The target was a BadM/Rrf2 family transcriptional regulator from Candidatus Coatesbacteria.

Target sequence: MHVSTRSEYGCRAMLELARNHGRGRLSADEISNRQEIPERYLEQILLSLRRAGFIHSRRGPGGGYTLVRQPEEVNVADVIRTLDGHLAPVACASETAYQACTREDTCGLRWLWQTVRQDLASRLESTTFADLLKRETG

Starting minibinder sequence: GEEELREELRELGREYVELYREVLEIMKEVDPDSVPYFLSNSFFHEEIKEFLRNEPENINLKEMIQIVRLLIEDLEYYREIYEEMERLLNQ

Computed backbone of the complex, before any changes:
Amino acid sequence: MHVSTRSEYGCRAMLELARNHGRGRLSADEISNRQEIPERYLEQILLSLRRAGFIHSRRGPGGGYTLVRQPEEVNVADVIRTLDGHLAPVACASETAYQACTREDTCGLRWLWQTVRQDLASRLESTTFADLLKRETG
Amino acid sequence: GEEELREELRELGREYVELYREVLEIMKEVDPDSVPYFLSNSFFHEEIKEFLRNEPENINLKEMIQIVRLLIEDLEYYREIYEEMERLLNQ
């Protein structure tokens, strides 16, 4: 199980902004170069994150992006949900899939897969960008 | 050279357009509430279609090839999820 490329790159962008938090703004070009994301592809991700309220932007010379909140206040799951919407894997213990599968022939395995998905969601919901930064330093 | 890049982008662009249509068709059936969000976030869709129609001279071919490959990856991921939802709804 994995997240979309869009969500992976969004998390990379958020991590760069968390690393730079309190040190000014990063431009899309700077983030693109550091994370090796095509700049135009990154820009649409940044737009989605700004619309969702995760980042501020400023135009013009000296402009760029910053986090709205502290890195310890932003969890990974919320970023993924913003970028993938209803398709986010952390929300994918589908009520529709559960209701459609009332037959007994796979119930044990379905319980297992639903449990694994919930555990992943819980891990992502409890992991902040500050937590990710701590793992880089130590 | 340039003509090799144009042929690669033509091939990827055609694949993208077909995959986009497939995902949108399934999404309309199993997740219609996401359709407006999907459409409003299809930032490159018209540019790719314009390339296939007119092949403008001022396009960065290498960059667009990278972008289209990433878009295809995202659409393949979404197709996988929506095909599973469609299968479960049709049981």

Every structure and outcome here reflects a computed view of the interface, not a laboratory measurement.

The first step made two binder mutations in helix 4, I81S and E83R. I81 had rested against target L87, while E83 had no steady partner. Probably, the pair left the binder holding the target more tightly, and this design became the incumbent, the base for further mutations. S81 hydrogen-bonded to target H86, binder E63 gained a salt bridge to target R40, and R83 stayed unengaged. The new polar contacts may have helped, though neither mutation was tested alone.

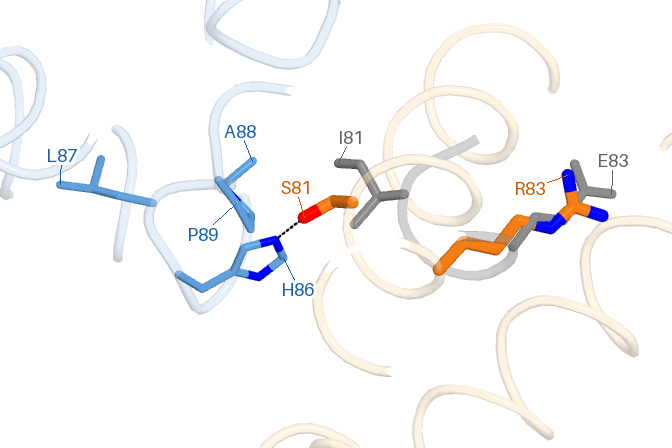
I81S and E83R with target H86, L87, A88 and P89; old side chains are gray, new ones orange and target residues blue. Only one of the repeated predictions is pictured each time, with dashes for its possible hydrogen bonds; a bond that most other predictions lack is treated as absent in the text.

Next came F44D and L70A. Loop residue F44 had touched target R40, Y41 and Q44, and L70 in helix 4 had touched target Y9, P38 and Y41. The mutations were predicted to weaken binding greatly. No reliable pose emerged, plausibly because two hydrophobic side chains around target Y41 disappeared together.

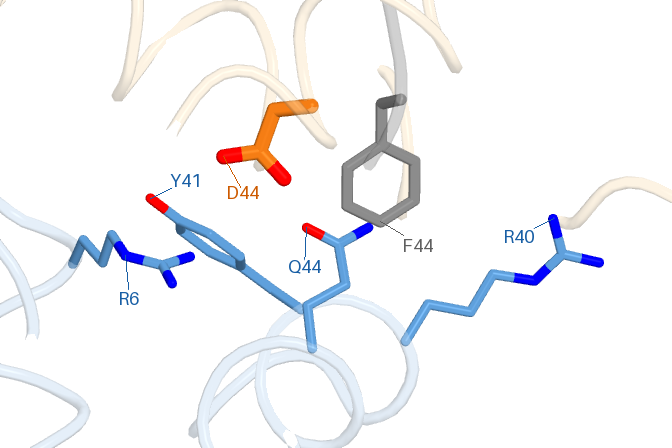
F44D with target R6, R40, Y41 and Q44.

Y82Q replaced a helix 4 ring that lay against target H86. In the modelled complex, this was a strongly affinity-reducing change. Q82 found no lasting partner, the binder shifted, and the links from its E63 to target R40 and its E73 to target T5 broke. The ring may have helped position the whole helix.

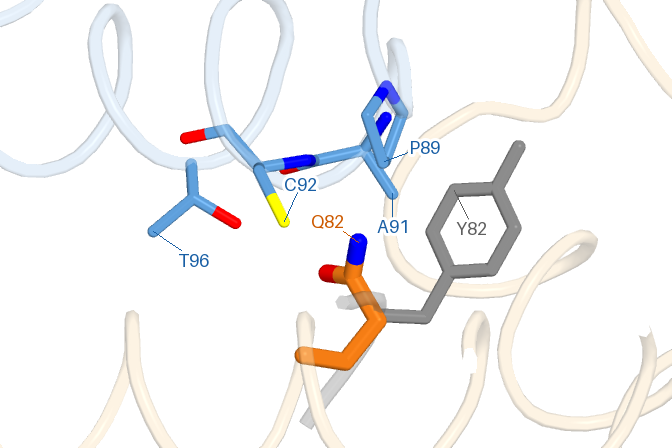
Y82Q with target P89, A91, C92 and T96, the old binder laid onto the new pose.

M85S shortened a helix 4 side chain that touched target H86 and P89. With this mutation, the binder was expected to bind less strongly. S85 made no steady contact, and binder Y77 and Y78 lost packing against target A88 and S4, respectively. Serine presumably lacked the reach to replace methionine.

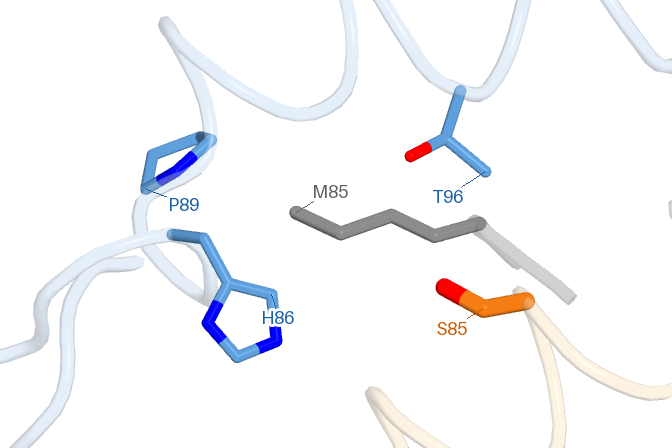
M85S with target H86, P89 and T96.

Y37F removed a hydroxyl in helix 2, where tyrosine had hydrogen-bonded to the backbone of target T82 and touched G85. The swap gave a stronger predicted binder and a new incumbent. F37 nestled against target T82, D84 and G85. A hydroxyl must shed water to enter an interface, so its bond may have been worth less than this broader packing.

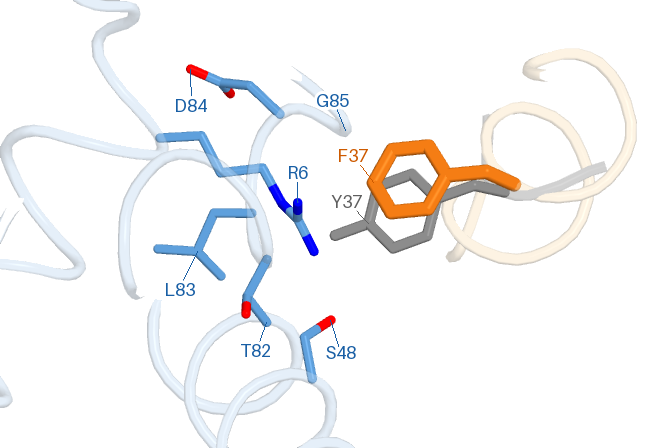
Y37F with target T82, L83, D84 and G85.

The next step combined L70F and D74W in helix 4. L70 had touched target Y9, P38 and Y41. D74 had leaned on target R6 and hydrogen-bonded to target Y41 and the backbone of T5 and R6. The pair probably left binding far looser, and no dependable pose was found. Two larger rings may have crowded a closely fitted site while removing its polar anchor.

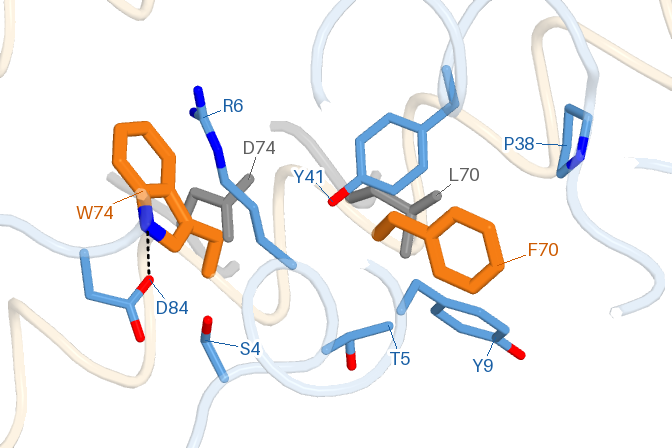
L70F and D74W with target T5, R6, Y9, P38 and Y41.

F43K and E47Q altered a loop ring lying on target Q44 and L47 and a helix 3 salt bridge to target R40. Together they sharply weakened computed binding. K43 only grazed target Q44, Q47 kept a hydrogen bond to target R40, and the pose moved. Lost packing and lost charge pairing could both have contributed.

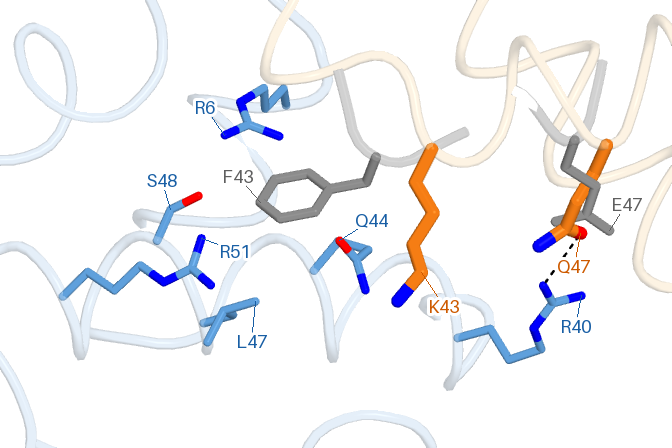
F43K and E47Q with target R40, Q44, L47 and S48.

F44N and S81N followed. Binder F44 had covered target R40, Y41 and Q44, whereas S81 by then only brushed target H86 and A88. The variant was predicted to reduce affinity. N44 hydrogen-bonded to target Q44 and N81 met target P89, but these contacts apparently could not replace a broad aromatic face.

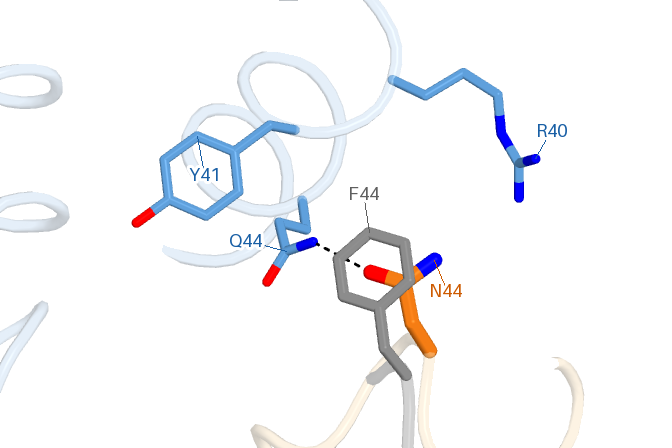
F44N with target R40, Y41 and Q44.

E63D, L70V, L71M and D74A arrived together in helix 4. E63 had paired with target R40, L70 had lain against target Y9, P38 and Y41, L71 had grazed that Y41, and D74 had bonded to target T5, R6 and Y41. So mutated, the binder was expected to bind far less strongly. It could not be placed with confidence; shortening L70 and D74 was a plausible cause, though the four effects were inseparable.

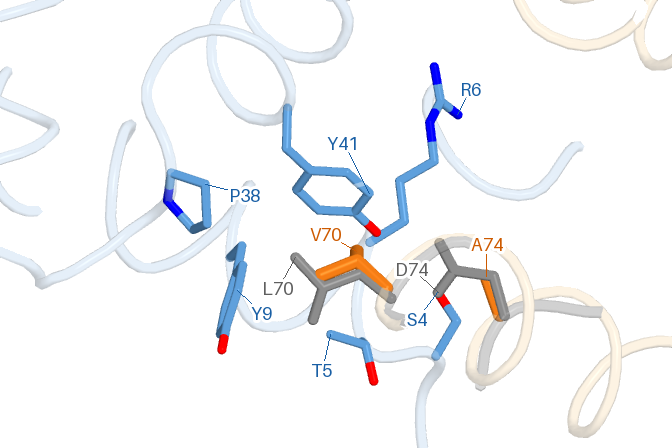
D74A and L70V with target T5, R6, Y9, P38 and Y41, the variant laid onto the earlier design's pose.

F44Y added a hydroxyl to the ring on target R40, Y41 and Q44, while D74F replaced the carboxylate bonded to target T5, R6 and Y41. The swaps produced a much weaker predicted binder. In a shifted pose, Y44 bonded to the backbone of target R40 but left Y41, and F74 lay against target S4, R6 and D84. That packing seemingly did not repay the aspartate's hydrogen bonds.

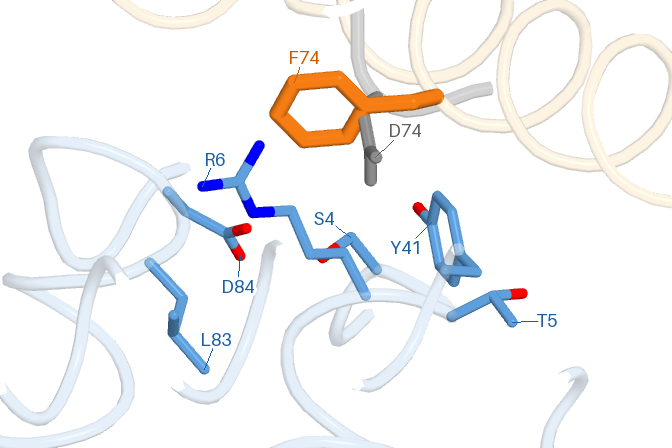
D74F with target S4, T5, R6, Y41 and D84.

Q66L changed a helix 4 residue that skimmed target P38, and D74N neutralized the aspartate held by target T5, R6 and Y41. Probably, these left the binder attached less tightly. The pose moved and L66 settled on target P38. N74 kept the backbone bonds and added one to target S4, but lost target Y41, suggesting that even a similarly shaped amide was an imperfect substitute.

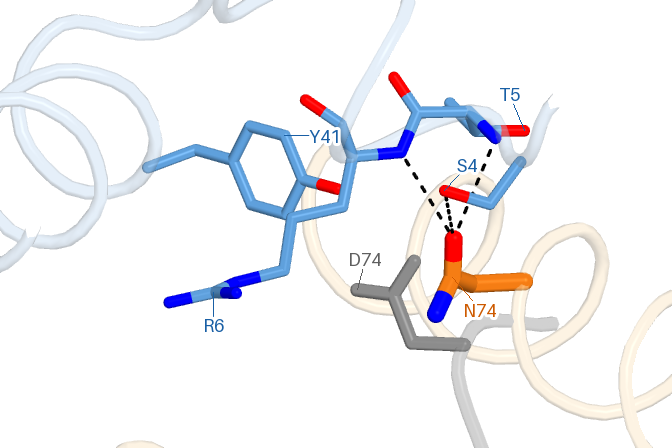
D74N with target S4, T5, R6 and Y41.

L88E put a charge late in helix 4, where leucine had lightly touched target Y98. It left predicted binding essentially unchanged and was not kept. E88 formed a salt bridge with target R117, but such pairs often gain little over interacting with water.

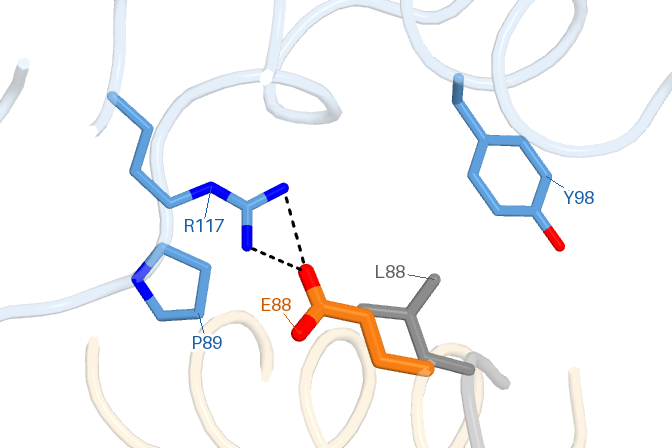
L88E with target P89, Y98 and R117.

L88F tried a ring in place of the same leucine beside target Y98. The modelled change was roughly affinity-neutral, so the incumbent stayed. F88 merely brushed target R110, suggesting that this position contributed little in that design.

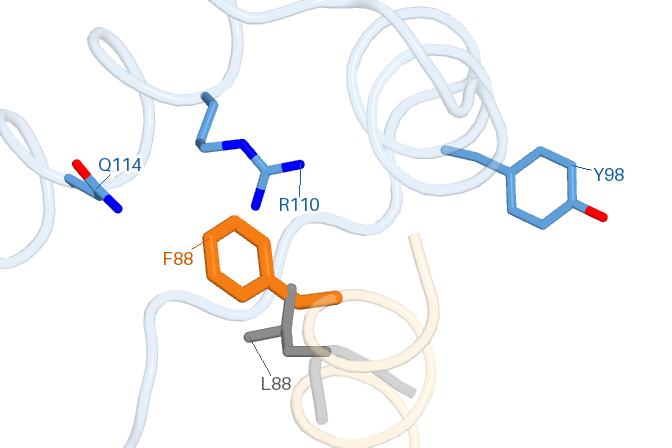
L88F with target Y98, R110 and Q114.

E73D and D74M changed neighbors in helix 4. E73 had hydrogen-bonded to target T5, and D74 to target T5, R6 and Y41. With both mutations, the binder was expected to bind less strongly. The pose shifted, D73 simply touched target T5, and M74 retained a backbone bond to target T5 and packing on R6. The loss of side-chain hydrogen bonds likely mattered.

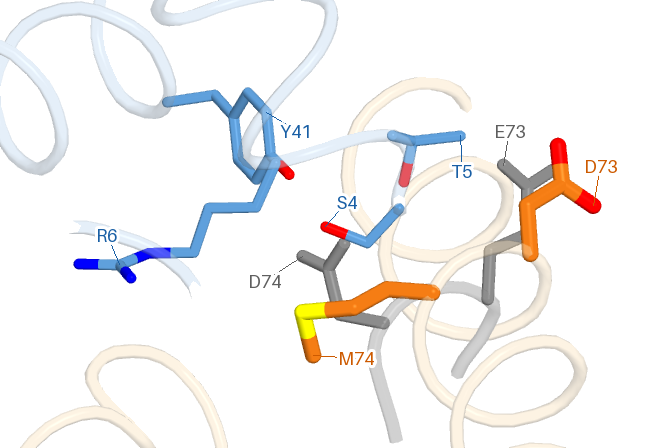
E73D and D74M with target S4, T5, R6 and Y41.

Another step combined S34A in helix 2, F43W in the loop, and M85Q and E86R in helix 4. F43 had touched target Q44 and L47; the others, now including M85, had no steady partners. The binder ended up stronger in the prediction and became the incumbent. W43 spread across target R6, Y41, Q44 and I45, and binder D74 gained a salt bridge to target R6. Q85 grazed target P89, while A34 and R86 stayed unengaged. The larger ring was a likely contributor, but no variant isolated it.

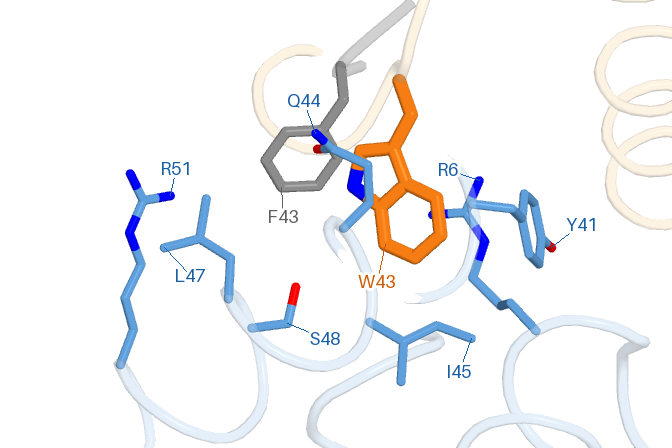
F43W with target R6, Y41, Q44, I45 and L47.

F37L, E63R, Y78F and Q91M came next. F37 had lain on target L83, D84 and G85, E63 had paired with target R40, Y78 had hydrogen-bonded to target D84, and the terminal Q91 had touched target R110. The set greatly weakened predicted binding and left no trustworthy pose. Repulsion from target R40, a missing hydroxyl and reduced packing were all possible causes.

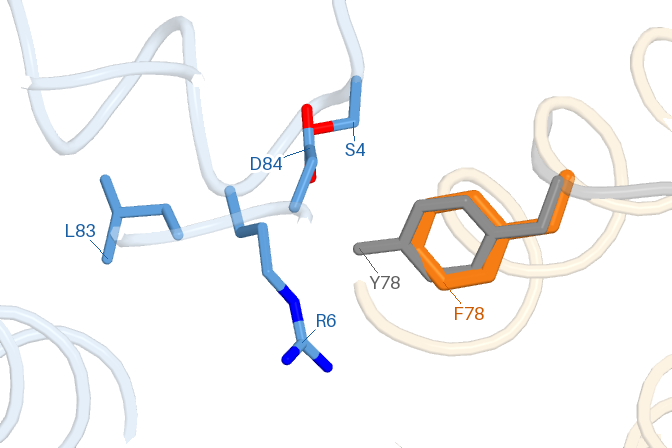
Y78F with target S4, R6, L83 and D84, the variant laid onto the earlier design's pose.

F37R replaced the ring on target L83, D84 and G85, and R87V replaced a helix 4 arginine that engaged target Y98 and formed a salt bridge with E95. The pair probably left the binder bound far less tightly. R37 bonded to the backbone of target D84, V87 touched target Y98 and T102, and binder W43 lost target R6 and Y41. Losing aromatic packing and the salt bridge may have outweighed the gains.

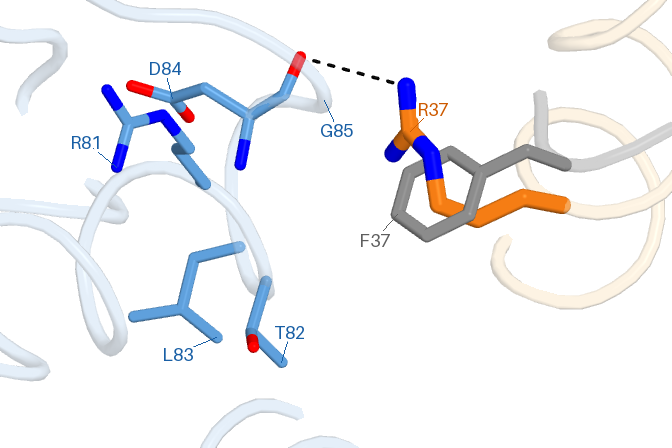
F37R with target T82, L83, D84 and G85.

F37E, E47Q, Y78D and L88Q were then made together. F37 had covered target L83 through G85, E47 had paired with target R40, Y78 had bonded to target D84, and L88 now rested on target Y98. The modelled variant was strongly affinity-reducing. The binder shifted, E37, Q47 and Q88 lacked steady contacts, and D78 paired with target R6. Target D84 may have repelled the two new acidic groups.

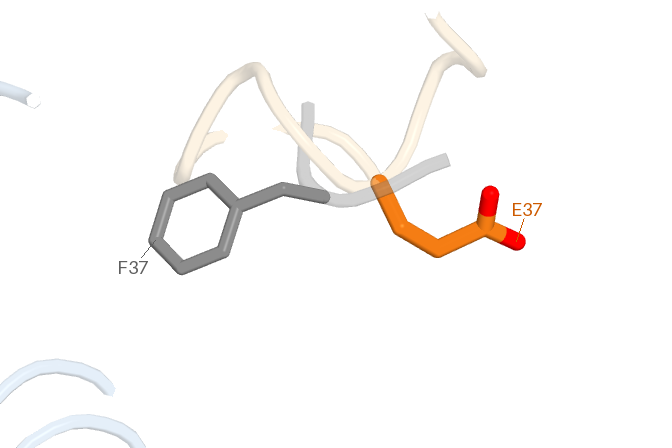
F37E, with the old binder laid onto the new pose and no target residue close enough to draw.

The best design carried S34A, Y37F, F43W, I81S, E83R, M85Q and E86R. It was predicted to bind far better than the starting binder, with a confidently modelled interface.

Final sequence: GEEELREELRELGREYVELYREVLEIMKEVDPDAVPFFLSNSWFHEEIKEFLRNEPENINLKEMIQIVRLLIEDLEYYRESYREQRRLLNQ

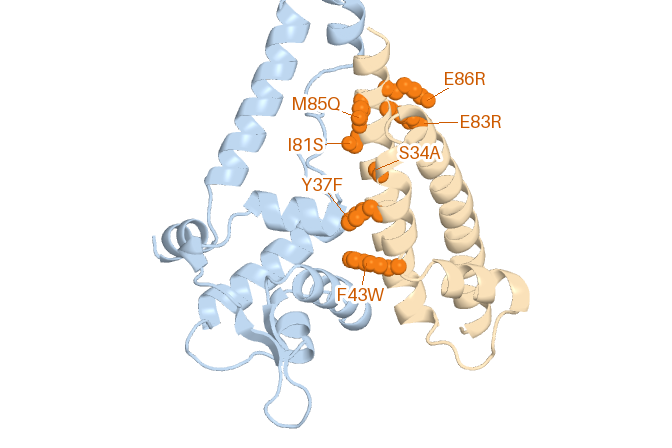
The whole final complex, with the target pale blue, the binder pale orange and side chains that differ from the start as orange spheres.

The predictions favored hydrophobic packing around target Y41, supplied by binder W43, F44 and L70, beside an aspartate at binder position 74 that bonded to target Y41 and the backbone of T5 and R6. Every variant replacing F44, L70 or D74 fared worse, although each carried several mutations. At binder position 37, facing target L83 through G85, phenylalanine beat tyrosine in a direct comparison.

Around this core, the favored design kept acidic E47 and E63 against target R40, E73 bonded to target T5, the Y77 ring along target H2 through S4, Y78 bonded to target D84, and R87 paired with target E95. Binder position 88 tolerated both glutamate and phenylalanine when tested alone. The predictions argued against Y82Q and M85S individually, and against combinations that put charges in place of the binder's rings at 37, 43 or 44, removed its acids facing target R40, or gave up its carboxylate at 74.